Substitutions in a minibinder against a Bacteroidota CoA-binding protein

The target is a CoA-binding protein from Bacteroidota.

Target sequence: MKSTLVFGASLKPHRISHQVVKKLRSRQINTSAFGVEEGHIDGVQVITNLNNLQSVHTISLYISPPNQPEYFDQILSLNPNRVIFNPGTENPEFYKLLRAKDIEVEIACTLTMLALDLY

Starting binder: MSKEEKLRSIARKAENFFDLFYELVEIFPEGIRESRRRRRRRFRRGEINREEFEEEEEEDERDERNFRKFLRPMLAEKEYDIRKMLRRVQ

Co-folded model of the target and the binder:
Amino acid sequence: MKSTLVFGASLKPHRISHQVVKKLRSRQINTSAFGVEEGHIDGVQVITNLNNLQSVHTISLYISPPNQPEYFDQILSLNPNRVIFNPGTENPEFYKLLRAKDIEVEIACTLTMLALDLY
Amino acid sequence: MSKEEKLRSIARKAENFFDLFYELVEIFPEGIRESRRRRRRRFRRGEINREEFEEEEEEDERDERNFRKFLRPMLAEKEYDIRKMLRRVQ
């Protein structure tokens, strides 16, 4: 089971990162959510602080490249098996850091992967 | 995997994809409409000022632009790919 952190989760239902949390839960995947505003999405708590986060297999990234550098060290220290760069989040500088630690970089839409059983 | 098993797998993936596609294209316009209704109500009640009203409108415009630019065309492309898979197995 590929436990997943949605990095950049939104409480707004029309945002893709919100729908990703819902879809992961409908697939019974262990799901954590980190974002700028605390709340809940289908029983998943959206947290604003990563200090107590359990280890995860996958990070699904929904933050834009200019906002990513402040999180490089935290994401690397979580040491996931892979980081998925969803559309609009692609960042070759971050790929280099992840690949240097043998973290898989996947450039894909998480919702599509879930819908097509490619996750 | 037998041909029958392959057909069932493709059909399931196609159903999942169509469900996702229809959910997203219905959810997004309703979310924007609700955001606009709530903003007008809050402005009428004096809960936000003109500057806050305009800032929230700009946020909604960005969300609409992002949806149109990235999500909807990508979902349509995946729909096309699934239809190609179905054609291969008739």

All structures and binding changes here are computed predictions, not experimental observations.

In terms of binding the target, E30K+S35F presumably makes the binder superior to the starting design. Both sit in the binder's first helix. S35 has no steady contact, whereas F35 packs on target loop residue H14, and binder D60 gains a hydrogen bond to H14 and a salt bridge to target R15. Position 30 makes no lasting contact either way, so aromatic packing is the likelier cause, though it is not isolated. This design becomes the parent.

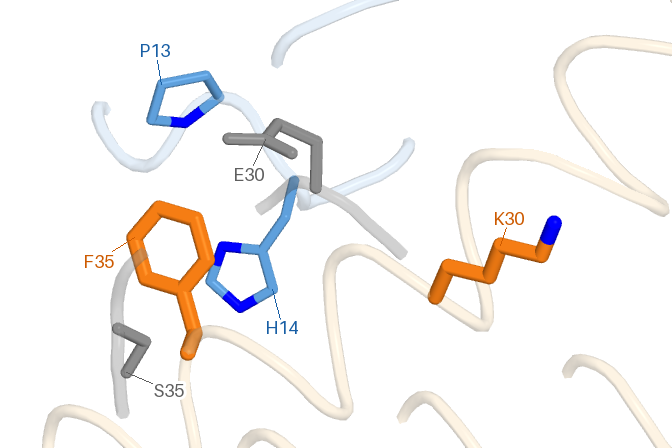
S35F and E30K with target P13 and H14; old side chains are gray, new ones orange and target residues blue. Here and below, any dashes link polar atoms that lie close in one sampled model; a bond that most other predictions lack is treated as absent in the text.

If the binder takes on I32T+D63H, its engagement with the target will likely be severely impaired. In the parent, I32 packs on target H14 and D63, in the second helix, forms a salt bridge with target R15. The design has no reliable placement on the target, and losing either the nonpolar surface or the negative charge could be responsible.

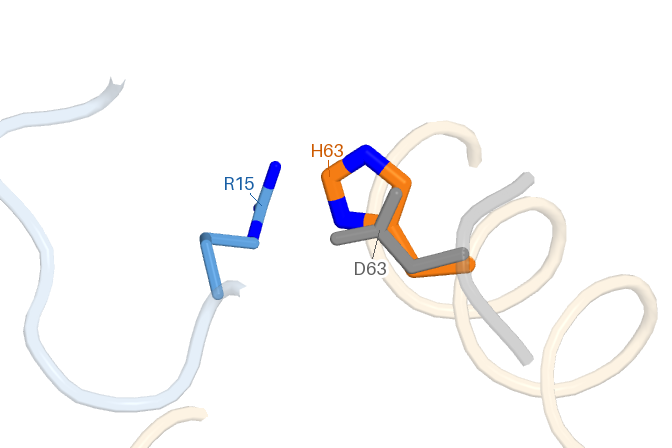
D63H by target R15, overlaid on the parent's pose.

Following E56I+K78Q, the target is predicted to be bound far worse than by the parent. Binder E56 only grazes target K12 and R15, and binder K78 grazes target T112. Such light contacts hardly explain why the pose becomes uncertain, although removing an acid near two basic residues may contribute.

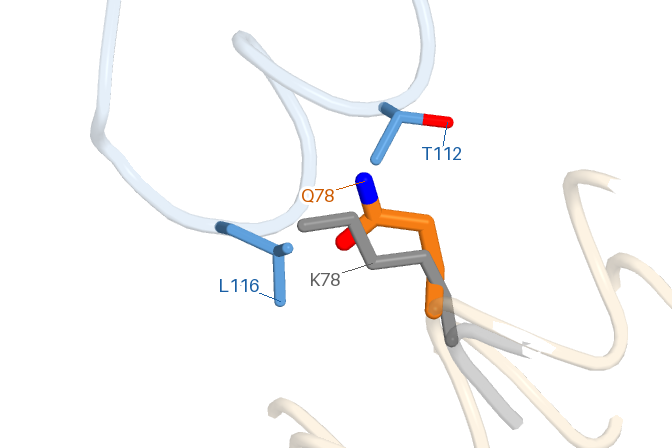
K78Q by target T112 and L116, overlaid on the parent's pose.

With E15Q introduced, the predicted affinity for the target holds about steady. Neither the acid nor the amide keeps a contact from this first-helix position, which suggests its charge matters little. The parent stays.

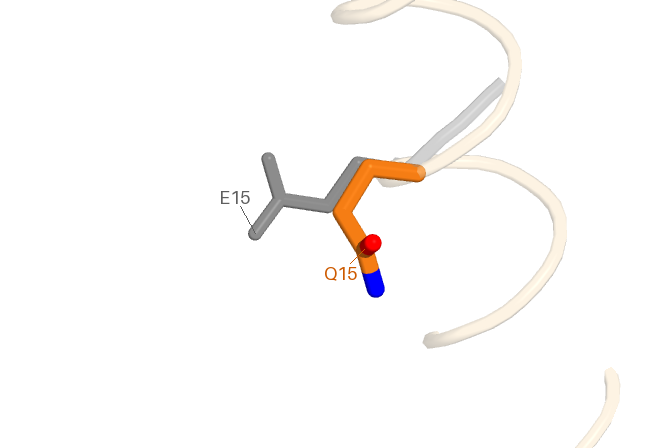
E15Q, with no target residue near enough to draw.

The thing to know about F28T is that it weakens the modelled interaction with the target. Binder F28 packs on I16 and Q19 in a target helix, while T28 only brushes target H14 and I16. A small polar side chain probably cannot cover the surface that the ring does.

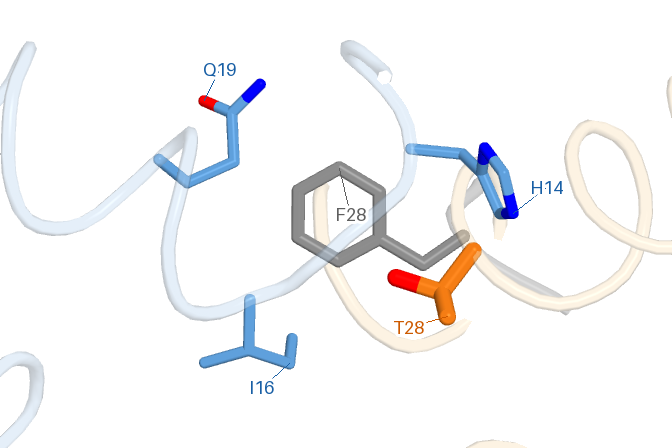
F28T with target H14, I16 and Q19.

With E59W, the binder may well bind the target less avidly. E59, in the second helix, forms salt bridges with target K12 and R15, whereas tryptophan makes only glancing contact with R15. Binder D60 also loses its hydrogen bond to target H14. This basic loop appears to prefer charge pairing to bulk.

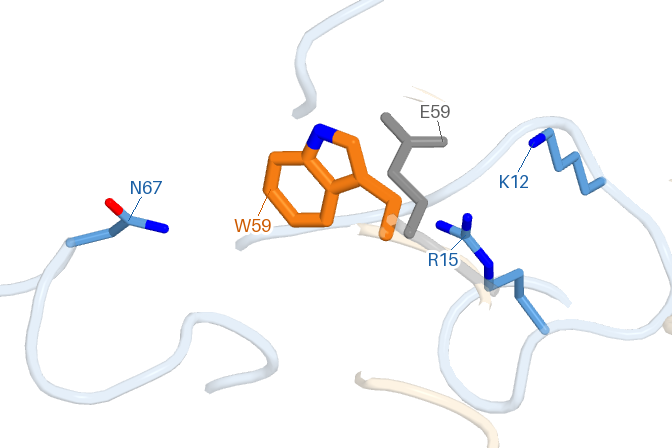
E59W with target K12, R15 and N67.

In terms of binding the target, K13V presumably makes the binder far inferior to the parent. Binder K13 lies against target L116 and D117, and with valine the complex cannot be placed with confidence. Lysine offers a long aliphatic stem for the leucine and a positive charge near the aspartate. Valine lacks that reach and charge, and suits a helix less well.

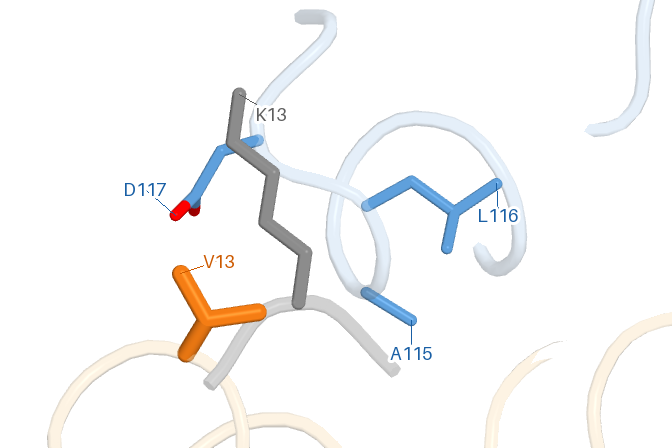
K13V with target A115, L116 and D117.

If the binder takes on F28A, its engagement with the target will likely be greatly impaired. The ring that packs on target I16 and Q19 shrinks to a methyl group, and no dependable pose remains. Together with the milder loss for threonine, this suggests that position 28 needs bulk.

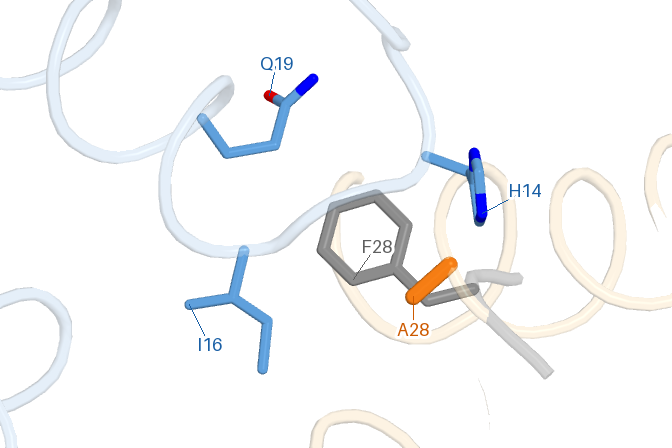
F28A with target H14, I16 and Q19.

Following G31Y+L75N, the target is expected to be bound much worse than by the parent. Binder G31 just reaches target H14, and binder L75 just reaches target T112. The design's pose is uncertain. Tyrosine might crowd the histidine, or asparagine might disturb the second helix, but the two cannot be separated.

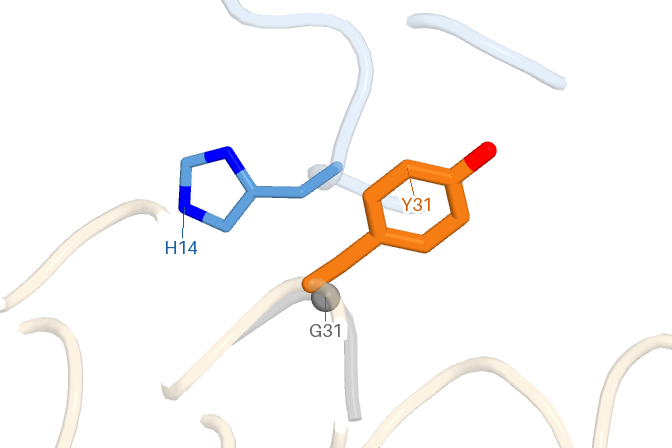
G31Y by target H14, overlaid on the parent's pose.

With F35V+R45S introduced, the computed affinity falls sharply. The parent's F35 packs on target H14, while its R45 has no persistent contact. No trustworthy pose emerges. Valine may be too short to reach the histidine, though an effect of R45S on the binder's own helix is also possible.

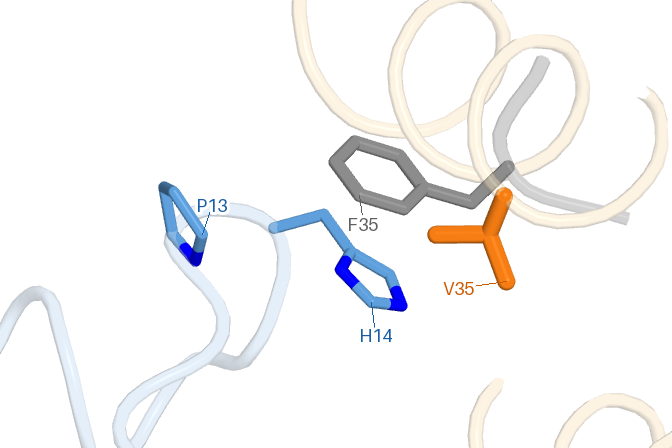
F35V by target P13 and H14, overlaid on the parent's pose.

The thing to know about N66D+I82T is that it greatly weakens the predicted interaction. In the second helix, N66 skims target P87 and G88, and I82 skims target L116. The design adds charge or polarity beside these uncharged residues and loses a well-defined pose, a larger effect than the slight contacts can explain.

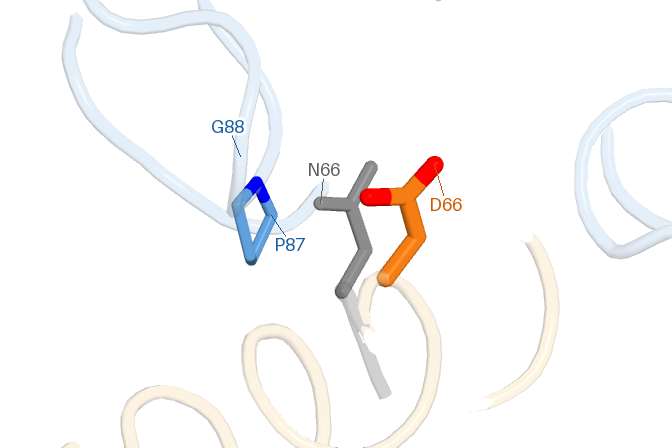
N66D by target P87 and G88, overlaid on the parent's pose.

With F35S+M74A, the binder may well bind the target less avidly. F35 packs on target H14 and M74 on target P87 and C109, and neither smaller replacement holds a contact. Binder D60 also lets go of target H14 and R15. Lost packing at either site could account for the decline.

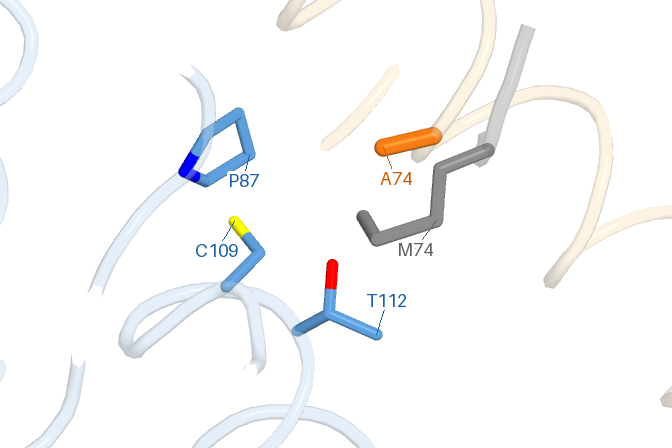
M74A with target P87, C109 and T112.

In terms of binding the target, F35L+F70W presumably leaves the binder far inferior to the parent. F35 rests on target H14, and F70 on the target loop at P87 and G88. Both replacements are hydrophobic, yet the pose becomes unreliable. Shape may matter, since leucine has no flat ring and tryptophan needs more room.

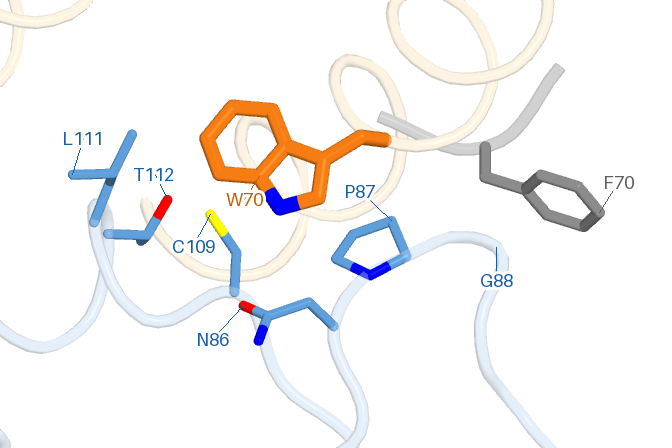
F70W by target N86, P87, G88, C109, L111 and T112, overlaid on the parent's pose.

If the binder takes on E23D+F35M, its engagement with the target will likely be impaired. Binder E23 forms a salt bridge with target K23 that the shorter aspartate does not keep. M35 packs on target K12 instead of H14, and binder D60 loses its bonds to target H14 and R15. Either substitution could carry the cost.

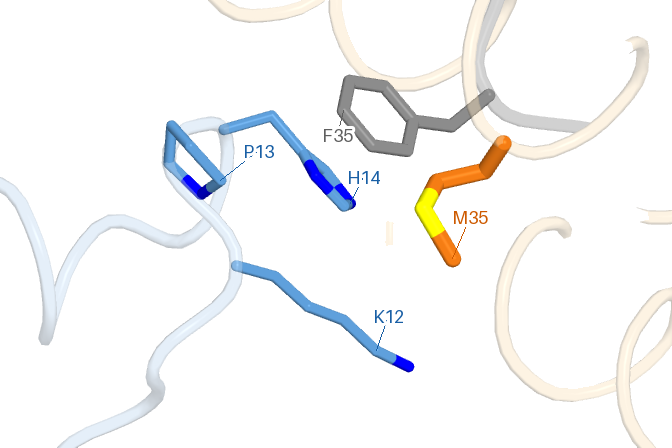
F35M with target K12, P13 and H14.

Following F28L+N66D, the target is predicted to be bound far worse than by the parent, with no convincing pose. Leucine replaces the ring on target I16 and Q19, and aspartate brings a charge near target P87 and G88. Both designs containing N66D fare badly, but it is never tested alone, so leucine's share is unknown.

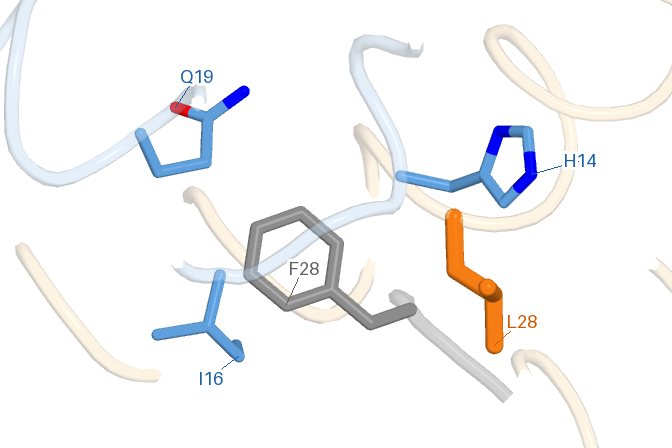
F28L with target H14, I16 and Q19.

With F35Y+D60T introduced, the modelled affinity drops steeply and the binder's placement becomes doubtful. Tyrosine adds a hydroxyl to the ring that meets target H14. Threonine removes the carboxylate that hydrogen-bonds to H14 and pairs with target R15. Either could unsettle the fit around this loop.

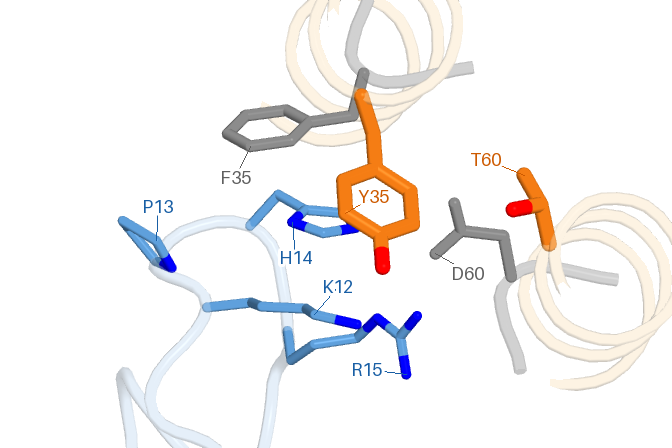
F35Y and D60T by target K12, P13, H14 and R15, overlaid on the parent's pose.

The thing to know about K78A is that it greatly strengthens the predicted interaction. K78 grazes target T112, and A78 lightly touches both T112 and L116. The binder shifts, so its F17 packs on target A115 and its L24 on target I16 and Q19. Binder N16 leaves A115, and D60 gives up target H14 and R15, so those bonds are dispensable in this pose. Removing a long, charged side chain probably lets the helices settle more favorably, something the larger, polar glutamine tried with E56I may not allow. This design becomes the parent.

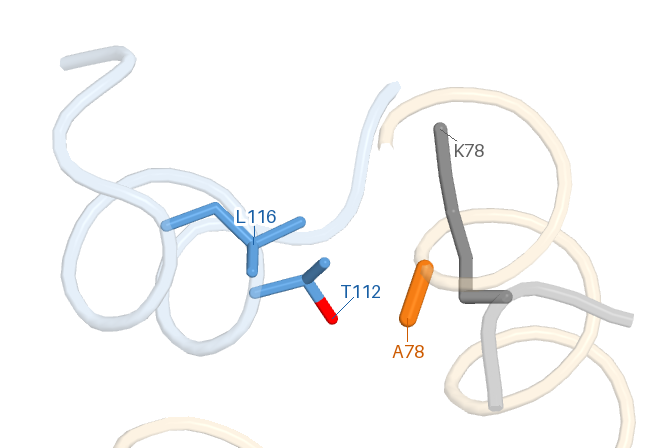
K78A with target T112 and L116.

With P73A+E77I, the binder may well bind the target more avidly than the new parent does. A73 keeps the proline's packing on target P87. I77 keeps the glutamate's packing on target A108, C109 and T112, without its hydrogen bond to the C109 backbone, and binder D63 loses a salt bridge to target K12. Alanine may steady the second helix, and isoleucine may better suit this largely nonpolar patch, but neither is tested alone. Both are kept.

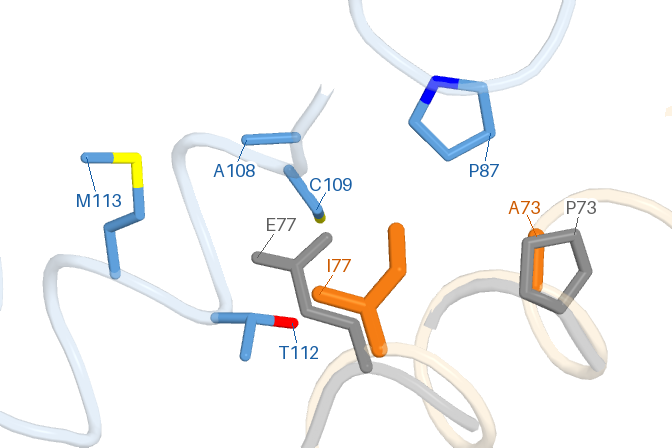
E77I and P73A with target P87, A108, C109, T112 and M113.

The best design carries E30K+S35F+P73A+E77I+K78A and is predicted to bind far better than the starting binder, with a confidently modelled interface.

Final binder: MSKEEKLRSIARKAENFFDLFYELVEIFPKGIREFRRRRRRRFRRGEINREEFEEEEEEDERDERNFRKFLRAMLAIAEYDIRKMLRRVQ

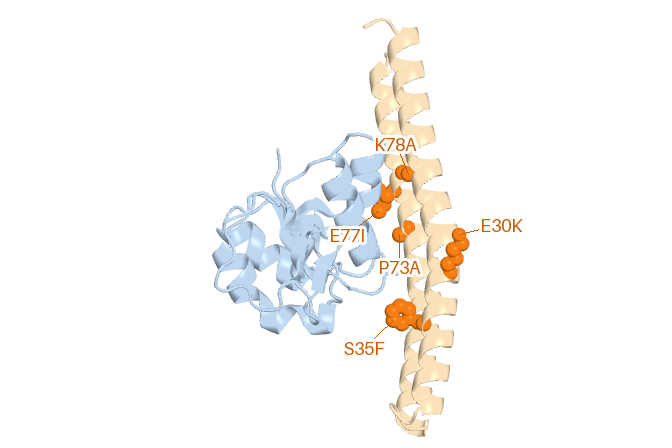
The final complex, with the target pale blue, the binder pale orange and side chains that differ from the start as orange spheres.

The predictions favor hydrophobic and aromatic side chains around target H14 and I16, supplied by binder L24, I27, F28, I32, F35 and F67. They also favor a nonpolar face, from binder F70, A73, M74 and I77, over target P87, A108, C109 and T112. Binder F17, I82 and M85 extend the packing to target A115 and L116. Charges are matched, with binder E59 and D63 at the basic K12 and R15 loop, binder E23 at target K23, and the long, basic K13 beside target L116 and D117.

Single substitutions give the firmest guidance. The predictions favor a large ring at binder position 28, an acid at 59, lysine at 13 and a small side chain at 78, while position 15 tolerates an amide. They argue against shrinking F28, shortening K13, trading E59 for bulk or keeping lysine at 78. Less certainly, because the evidence comes from paired substitutions, they disfavor replacing F35 or putting an acid at 66.